Side-chain swaps in a nanobody against an S4 domain protein

The site posed a mixed chemical problem: a strand bearing acidic side chains and open backbone hydrogen-bonding groups lay beside a partly hydrophobic helix, so a binder had to accommodate both kinds of surface. The target was an RNA-binding S4 domain-containing protein from Actinomycetes, and the binder a 119-residue nanobody. All structures and binding outcomes were computed, and none was backed by experiment.

Target sequence: MTGRCAAAGQDGPVDEIAVDERGIRLGQLLKVWGAVDTGGEVKALLEAGEVQVNGRPARGRGAQLRVGDVVAHGGRRVRLVAAPG

Starting nanobody: QVQLVESGGGLVQAGGTLKLSCAASGSISRLKEMAWYRQAPGKQRELVASITNSGGTNYADSVKGRFTISKDNAENTLYLRMNSLKPEDTAVYYCKARRKIFFISTWYWGQGTQVTVSS

This is the structural model for those sequences.
Amino acid sequence: MTGRCAAAGQDGPVDEIAVDERGIRLGQLLKVWGAVDTGGEVKALLEAGEVQVNGRPARGRGAQLRVGDVVAHGGRRVRLVAAPG
Amino acid sequence: QVQLVESGGGLVQAGGTLKLSCAASGSISRLKEMAWYRQAPGKQRELVASITNSGGTNYADSVKGRFTISKDNAENTLYLRMNSLKPEDTAVYYCKARRKIFFISTWYWGQGTQVTVSS
């Protein structure tokens, strides 16, 4: 019945970023993941509506993310995973 | 950011040989490890082989003696030479790279290349 989430090219593996139990803020994630080079670029990227968190448009650079969250941008996705102890 | 592009997959008869390539680009100077994984339909993705910056290699038991992982540091390209292919090797093969920055590990994946081994 529904094929909305099955867009072509989304079956492959998802990038991963290791965080501790405190997580990471979206702005820092975008820089570490390499979606942007500078903090100024973060604001512009978010205002364009091109970043999703868990399938919904991102709220802002200060959004707190934790293990299990998924961020999407530019046809790529990254999942937050637990850092090894 | 690290971009990984696999190539070299295809259809081959059992007993055949195939060589996969994975070209790495972007912020590749901090890569610590690269690997090949594979995923057959209905199965979990499994490690096939890995190689570290120092050249240390590791192989899954199911491919030892048949597959060889190597890396061309000048071209930043990872290879997997697959000999004596079996139908059980049929899978999508993925390139994976681990990068470490700001004490944070990030793993990047390629889009995959299909390998099909017919009887």
């Amino acid at each position: 019945m529904t094929g909305r989430c099955a867009a072509a090219g989304q079956d492959g593996p998802v990038d991963e970023i290791a965080v501790d139990e405190r997580g990471i803020r979206l702005g820092q994630l975008l820089k570490v993941w390499g979606a942007v080079d500078t903090g100024g670029e973060v604001k512009a990227l978010l205002e364009a509506g091109e970043v999703q968190v868990n399938g919904r448009p991102a709220r802002g650079r200060g959004a707190q993310l934790r293990v299990g969250d998924v961020v999407a941008h530019g046809g790529r996705r990254v999942r937050l995973v637990a850092a090894p102890g | 950011q690290v971009q990984l592009v696999e190539s070299g997959g295809g259809l081959v008869q059992a007993g055949g040989t195939l060589k996969l390539s994975c070209a790495a680009s972007g912020s590749i100077s901090r890569l610590k490890e690269m690997a090949w994984y594979r995923q057959a339909p209905g199965k979990q993705r499994e490690l096939v082989a890995s190689i570290t910056n120092s050249g240390g290699t590791n192989y899954a038991d199911s491919v030892k003696g048949r597959f060889t992982i190597s890396k061309d540091n000048a071209e930043n390209t990872l290879y997997l030479r697959m000999n004596s292919l079996k139908p059980e090797d049929t899978a999508v093969y993925y390139c994976k790279a681990r990068r470490k920055i700001f004490f944070i590990s990030t793993w990047y994946w390629g889009q995959g290349t299909q390998v099909t081994v017919s009887s």

Numbering ran sequentially along each chain, not by an antibody scheme. The nanobody's third complementarity-determining loop, CDR3, paired its backbone with target Glu16 and Ala18 and reached the helix at Val32 and Trp33. Its framework met target Pro13, Asp15 and Gly34. Every swap fell in CDR3 and was made on the template, meaning the best design so far.

The first mutant was Ile104→Leu/Trp107→Ala. Ile104 had rested against target Ile17 and Val32, while Trp107 covered Glu16 and Ala18 and made a backbone hydrogen bond with Glu16. Should both swaps be made, the prediction ran, recognition would deteriorate. Leu104 kept only Val32 and Ala107 only the backbone bond, although framework Tyr94 gained target Gly12. Reduced coverage of the strand was the likely cost, and the template stood.

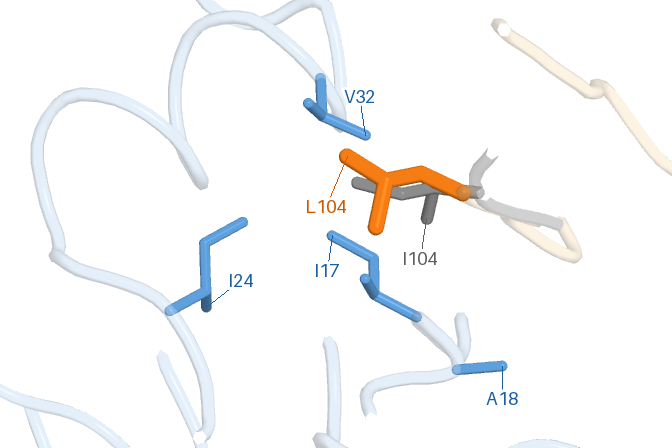
Ile104→Leu is shown with the old side chain gray, the new one orange, and target Ile17, Ala18, Ile24 and Val32 blue. The close-ups each come from a single predicted structure, whose polar contacts are dashed; the text goes by what most predictions agree on, which may be fewer bonds.

Ile104→Tyr/Thr106→Asn changed the same isoleucine and a threonine that grazed target Glu16, Ile17, Val32 and Trp33. In predicted binding, the advantage went to the template. Tyr104 added target Val19 and Ile24 to the isoleucine's partners, and Asn106 met Ile17 and hydrogen-bonded to the Val32 backbone. These richer contacts did not explain the loss, though an amide may have been costly to bury among hydrophobic groups.

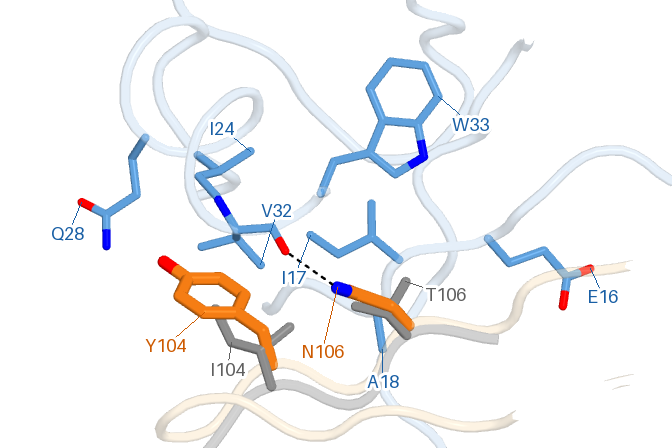
Ile104→Tyr/Thr106→Asn is shown with target Ile17, Ile24, Val32 and Trp33.

In Arg99→Lys/Thr106→Pro, that threonine changed along with an arginine that only brushed target Val32. Once these swaps were in place, the nanobody was predicted to bind far more loosely, and no reliable bound arrangement emerged. Proline lacks an amide hydrogen and restricts the backbone, so it may have distorted the segment paired with the target strand, but its effect was not isolated.

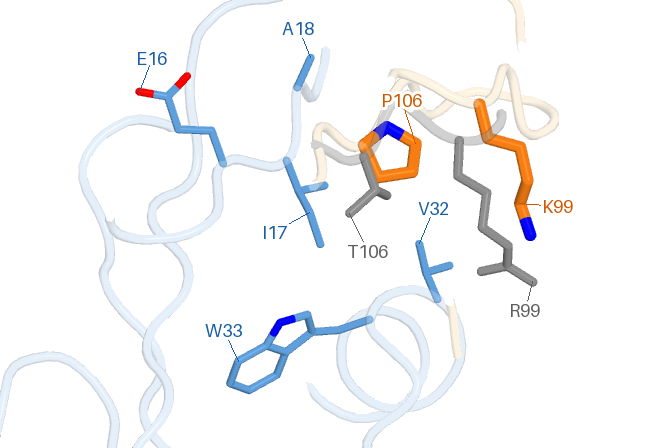
Arg99→Lys/Thr106→Pro is shown with target Glu16, Ile17, Val32 and Trp33.

Lys96→Tyr/Ile104→Leu replaced a lysine with no lasting target contact and the isoleucine lying against target Ile17 and Val32. The pair amounted to a large downgrade in modelled binding, and the nanobody could not be placed with confidence. A bulky ring at the base of CDR3 might have disturbed the loop's shape, though no contacts were available to support this.

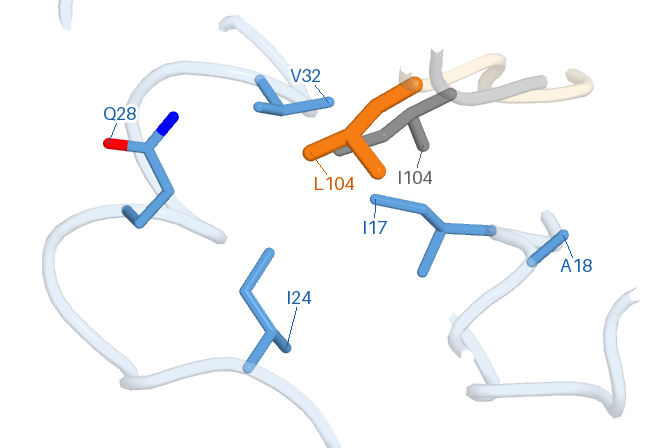
Ile104→Leu is shown with target Ile17, Ile24, Gln28 and Val32.

Ser105→Asp altered a residue whose backbone hydrogen-bonded with that of target Ala18. With this swap, recognition was expected to improve. Asp105 made the same bond, so the contacts did not account for the gain; the carboxylate may have influenced loop conformation or solvation. This mutant became the template.

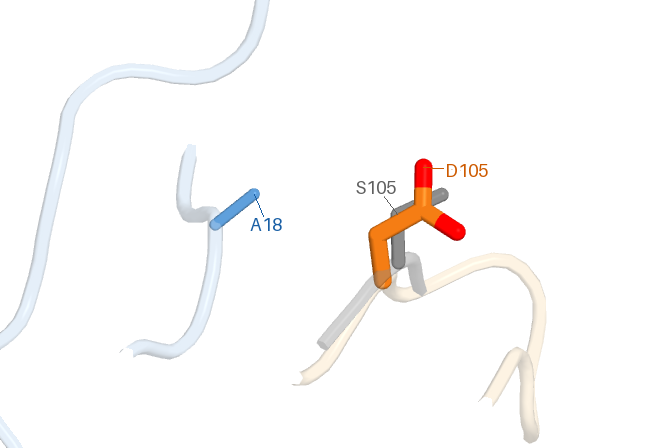
Ser105→Asp is shown beside target Ala18.

Trp107→Ser removed the indole lying over target Glu16 and Ala18. Between mutant and template, predicted binding favored the template. Ser107 held the backbone bond to Glu16 but lost the side-chain packing, and a new hydrogen bond from framework Gln1 to target Arg76 did not compensate. The ring apparently supplied something that backbone pairing alone could not.

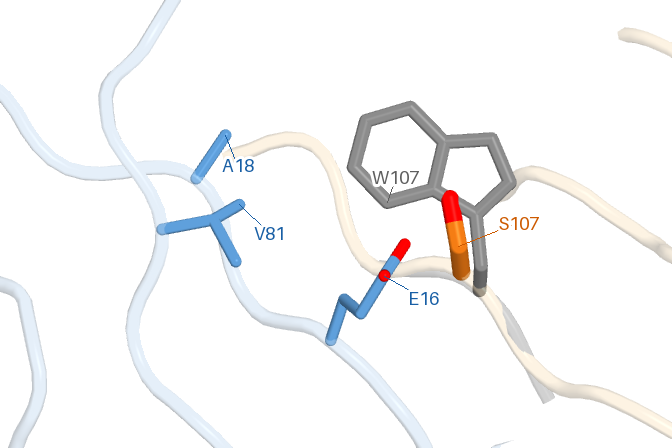
Trp107→Ser is shown with target Glu16, Ala18 and Val81.

Next came Ile104→Leu/Thr106→Ala. In this template Ile104 leaned on target Val32, and Thr106 still skimmed Glu16, Ile17, Val32 and Trp33. Once both were replaced, computed binding was much looser. Leu104 retained Val32, whereas Ala106 lost even its light touch on the helix. Alanine was perhaps too small for the space between strand and helix, although the leucine could have contributed.

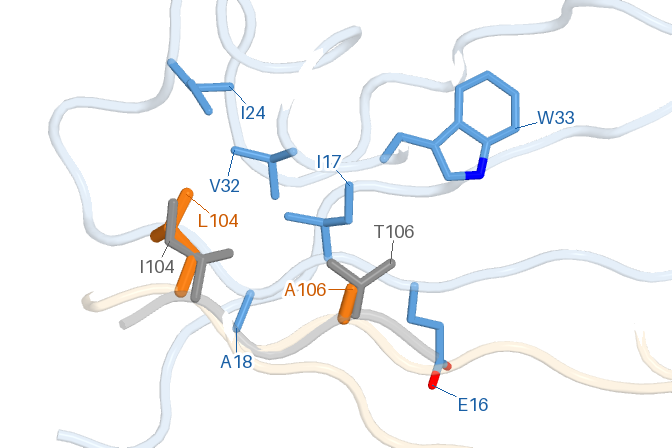
Ile104→Leu/Thr106→Ala is shown with target Glu16, Ile17, Val32 and Trp33.

Phe102→Trp/Thr106→Leu enlarged that threonine and a phenylalanine in glancing contact with target Val32. This counted as a downgrade in predicted binding. Trp102 found no stable partner, Leu106 pressed against target Ile17, Val32 and Trp33, and the nanobody shifted on the target. Leucine may have overfilled the space, but the tryptophan could equally have been responsible.

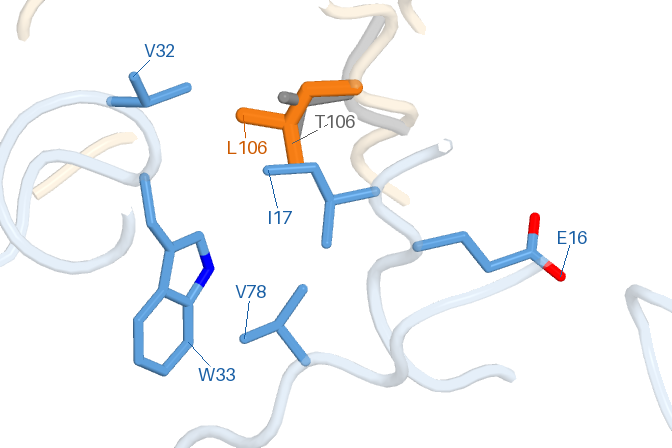
Thr106→Leu is shown with target Ile17, Val32, Trp33 and Val78.

Tyr108→Asp replaced a residue that lay against target Asp15 and Trp33 and hydrogen-bonded to the Trp33 backbone. Were this swap made, recognition was predicted to deteriorate sharply. No dependable complex was obtained. Aspartate has neither the ring nor the reach of tyrosine and would bring negative charge near target Asp15, all plausible reasons for the loss.

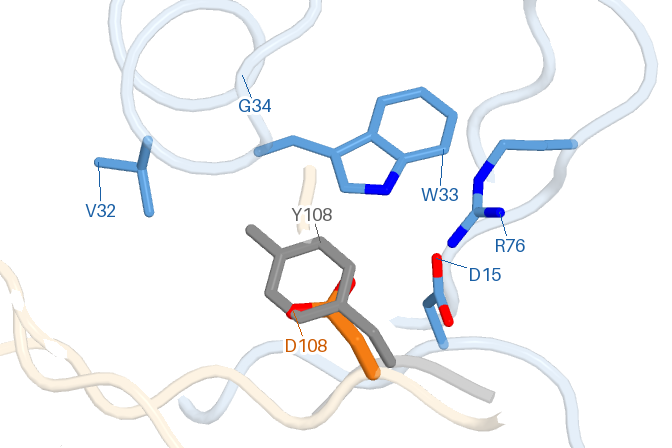
Tyr108→Asp is shown with target Asp15, Trp33, Gly34 and Arg76.

Phe102→Met/Trp107→Tyr changed the phenylalanine at the edge of target Val32 and the tryptophan over Glu16 and Ala18. Against the template, the predicted advantage went to the mutant. Met102 lightly touched target Gln28 and Val32, while Tyr107 kept both packing and backbone bonding with Glu16 but gave up Ala18. A smaller aromatic ring seemed sufficient on the strand, and flexible methionine may have suited the helix. Neither swap could be credited alone, and both were carried forward.

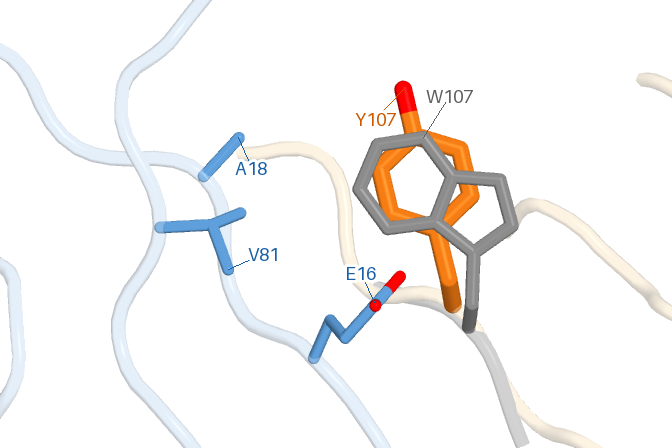
Trp107→Tyr is shown with target Glu16, Ala18 and Val81.

Arg99→Tyr/Thr106→Val followed. By then Arg99 hydrogen-bonded to the backbone of target Val32, and Thr106 sat against Ile17. Once the pair was introduced, the nanobody was modelled to bind more tightly. Tyr99 had no persistent target contact, and Val106 kept Ile17. Nanobody Ile101 and Met102 settled onto target Val32, while Tyr108 lost its contact with target Asp15. Valine resembles threonine with a methyl in place of the hydroxyl, which probably suited the nonpolar surroundings, although losing the arginine might also have let the loop resettle. Both swaps entered the template.

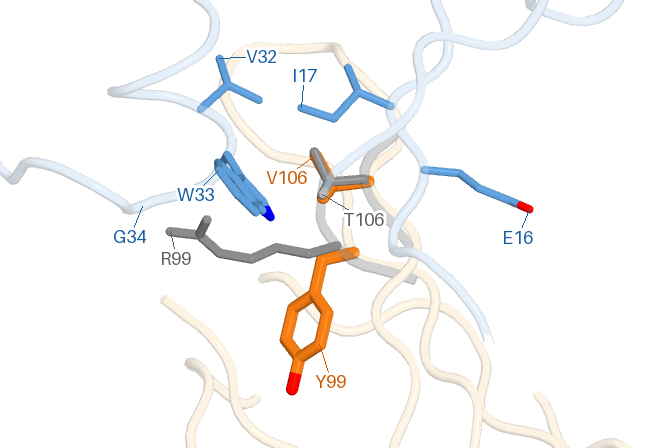
Arg99→Tyr/Thr106→Val is shown with target Ile17, Val32, Trp33 and Gly34.

Tyr107→Arg put a positive charge where the ring had rested on target Glu16. It proved a large downgrade in predicted binding. Arg107 kept the backbone bond and packing and even formed a salt bridge with Glu16, but nanobody Met102 came away from target Val32. An exposed ion pair often gains little over hydration, and here it probably could not repay the loss of the ring and the helix contact.

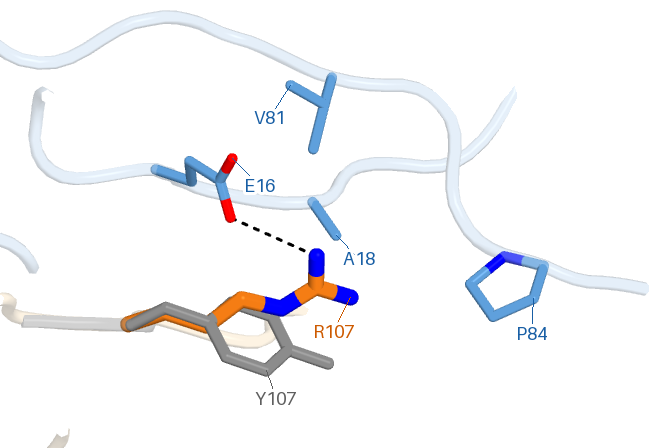
Tyr107→Arg is shown with target Glu16, Ala18, Val81 and Pro84.

Asp105→Phe/Tyr108→Trp replaced the aspartate paired with target Ala18 and the tyrosine held against Trp33. Should both be made, recognition was expected to deteriorate greatly. The hydrogen bonds survived, Phe105 lay against target Ala18 and Pro84, and Trp108 against Asp15 and Trp33. Nanobody Phe103 and Val106 also gained target Arg22 and Val32, respectively. However, the binder moved: its Gln1 lost target Ala35 and Arg76, and its Val2 lost a backbone hydrogen bond to Arg76. The larger rings may have gained packing at the expense of this N-terminal attachment.

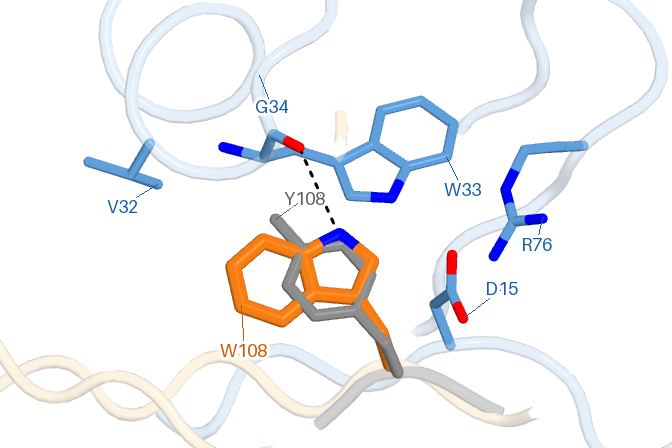
Tyr108→Trp is shown with target Asp15, Trp33, Gly34 and Arg76.

Ile104→Val/Tyr107→Val shortened the side chains resting on target Val32 and Glu16, respectively. In the computed comparison, the template held the advantage. Both valines kept those partners and the backbone bond to Glu16 remained, but framework Gln1 left target Ala35 and Arg76. Smaller side chains probably buried less surface, consistent with earlier losses of the ring at 107, though the two effects were not separated.

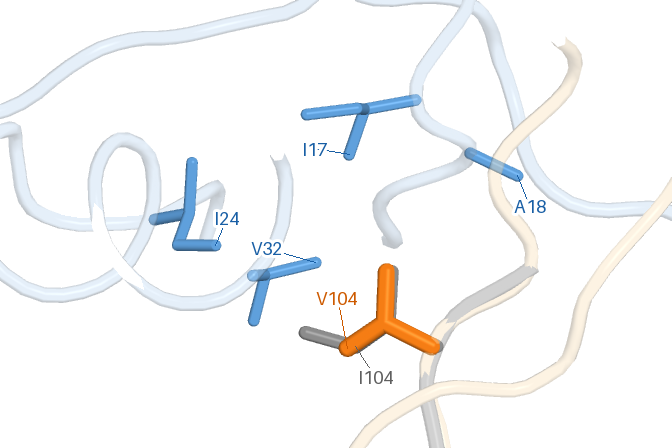
Ile104→Val is shown with target Ile17, Ala18, Ile24 and Val32.

Val106→Asn exchanged the hydrocarbon against target Ile17 for an amide. Once it carried this swap, the nanobody was predicted to bind far more loosely, and its position on the target became uncertain. This single change suggested that position 106 needed valine's nonpolar surface, its strand-favoring branched shape, or both.

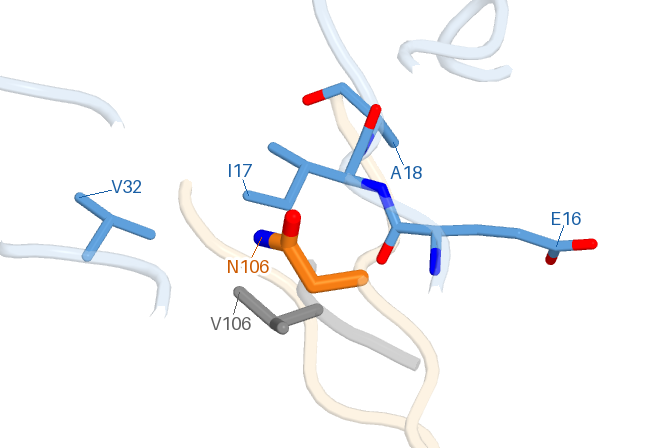
Val106→Asn is shown laid onto the earlier design's pose, with target Glu16, Ile17, Ala18 and Val32.

Ile104→Leu, now made alone, rearranged the branching of a side chain touching target Val32. It was a neutral swap for predicted binding, and the template kept isoleucine. Leu104 held the same contact, presumably because the isomers offer similar hydrophobic bulk. This pointed to the partner swaps as the cause of the earlier losses involving Leu104, although those templates had differed.

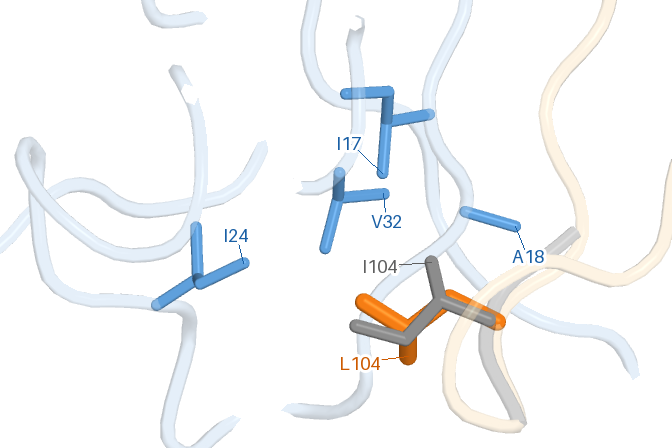
Ile104→Leu is shown with target Ile17, Ala18, Ile24 and Val32.

Ile101→Leu made the same exchange at another residue lying on target Val32. With this swap made, recognition was predicted to deteriorate. Leu101 only skimmed target Lys31 and Val32, and new contacts from nanobody Gln1 to target Arg76 and from Val106 to target Val32 did not make up the difference. The fit at 101 seemed to depend on shape as well as hydrophobicity.

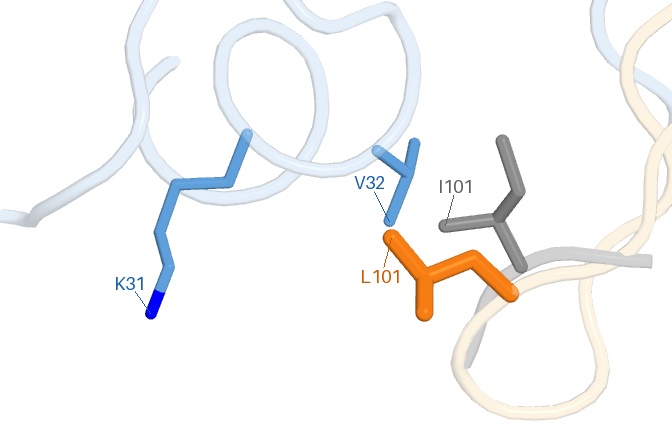
Ile101→Leu is shown with target Lys31 and Val32.

Asp105→Glu lengthened the acidic residue whose backbone paired with target Ala18. Mutant against template was roughly a tie in modelled binding, so aspartate stayed. Glu105 preserved the backbone bond. Together with the earlier gain over serine, this suggested that charge mattered more here than length.

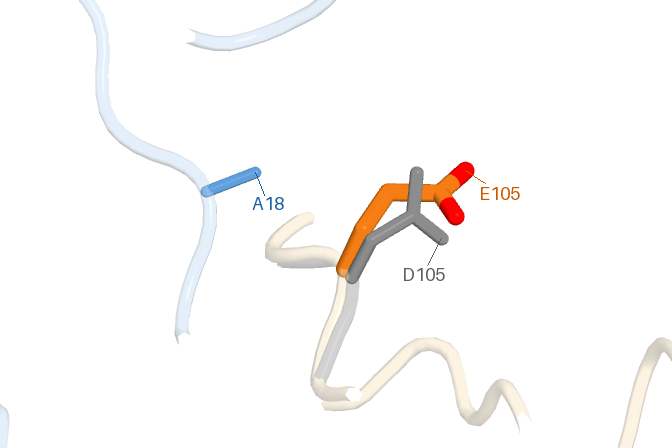
Asp105→Glu is shown beside target Ala18.

The best design overall carried Arg99→Tyr/Phe102→Met/Ser105→Asp/Thr106→Val/Trp107→Tyr. Its predicted binding was far better than that of the starting nanobody, and its interface was modelled with confidence.

Final nanobody: QVQLVESGGGLVQAGGTLKLSCAASGSISRLKEMAWYRQAPGKQRELVASITNSGGTNYADSVKGRFTISKDNAENTLYLRMNSLKPEDTAVYYCKARYKIMFIDVYYWGQGTQVTVSS

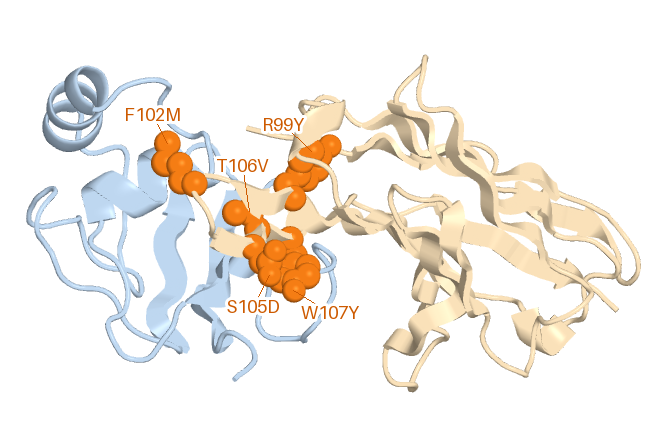
The whole final complex is shown with the target pale blue, the nanobody pale orange, and side chains that differ from the start as orange spheres.

Taken together, the predictions favored a binder that paired its backbone at 105 and 107 with target Ala18 and Glu16. Along that stretch they preferred an acid at 105, a compact branched valine at 106 against target Ile17, and an aromatic ring at 107 over target Glu16. On the helix they favored Tyr108 against target Trp33, with hydrophobic side chains gathered around target Val32: isoleucine at 101, methionine at 102, and isoleucine or leucine at 104. The support for Met102 and Tyr99, and for valine over threonine and tyrosine over tryptophan, came only from paired swaps. The framework completed the interface, with Gln1 and Val2 near target Arg76 and with Arg45, Tyr94 and Trp109 around target Pro13.

The predictions disfavored leucine at 101, asparagine at 106, serine or arginine at 107, and aspartate at 108. Paired swaps also cast doubt on proline, alanine or leucine at 106 and tyrosine at 96. Extra contacts, even a salt bridge, brought no predicted benefit when the binder shifted or gave up packing on the helix.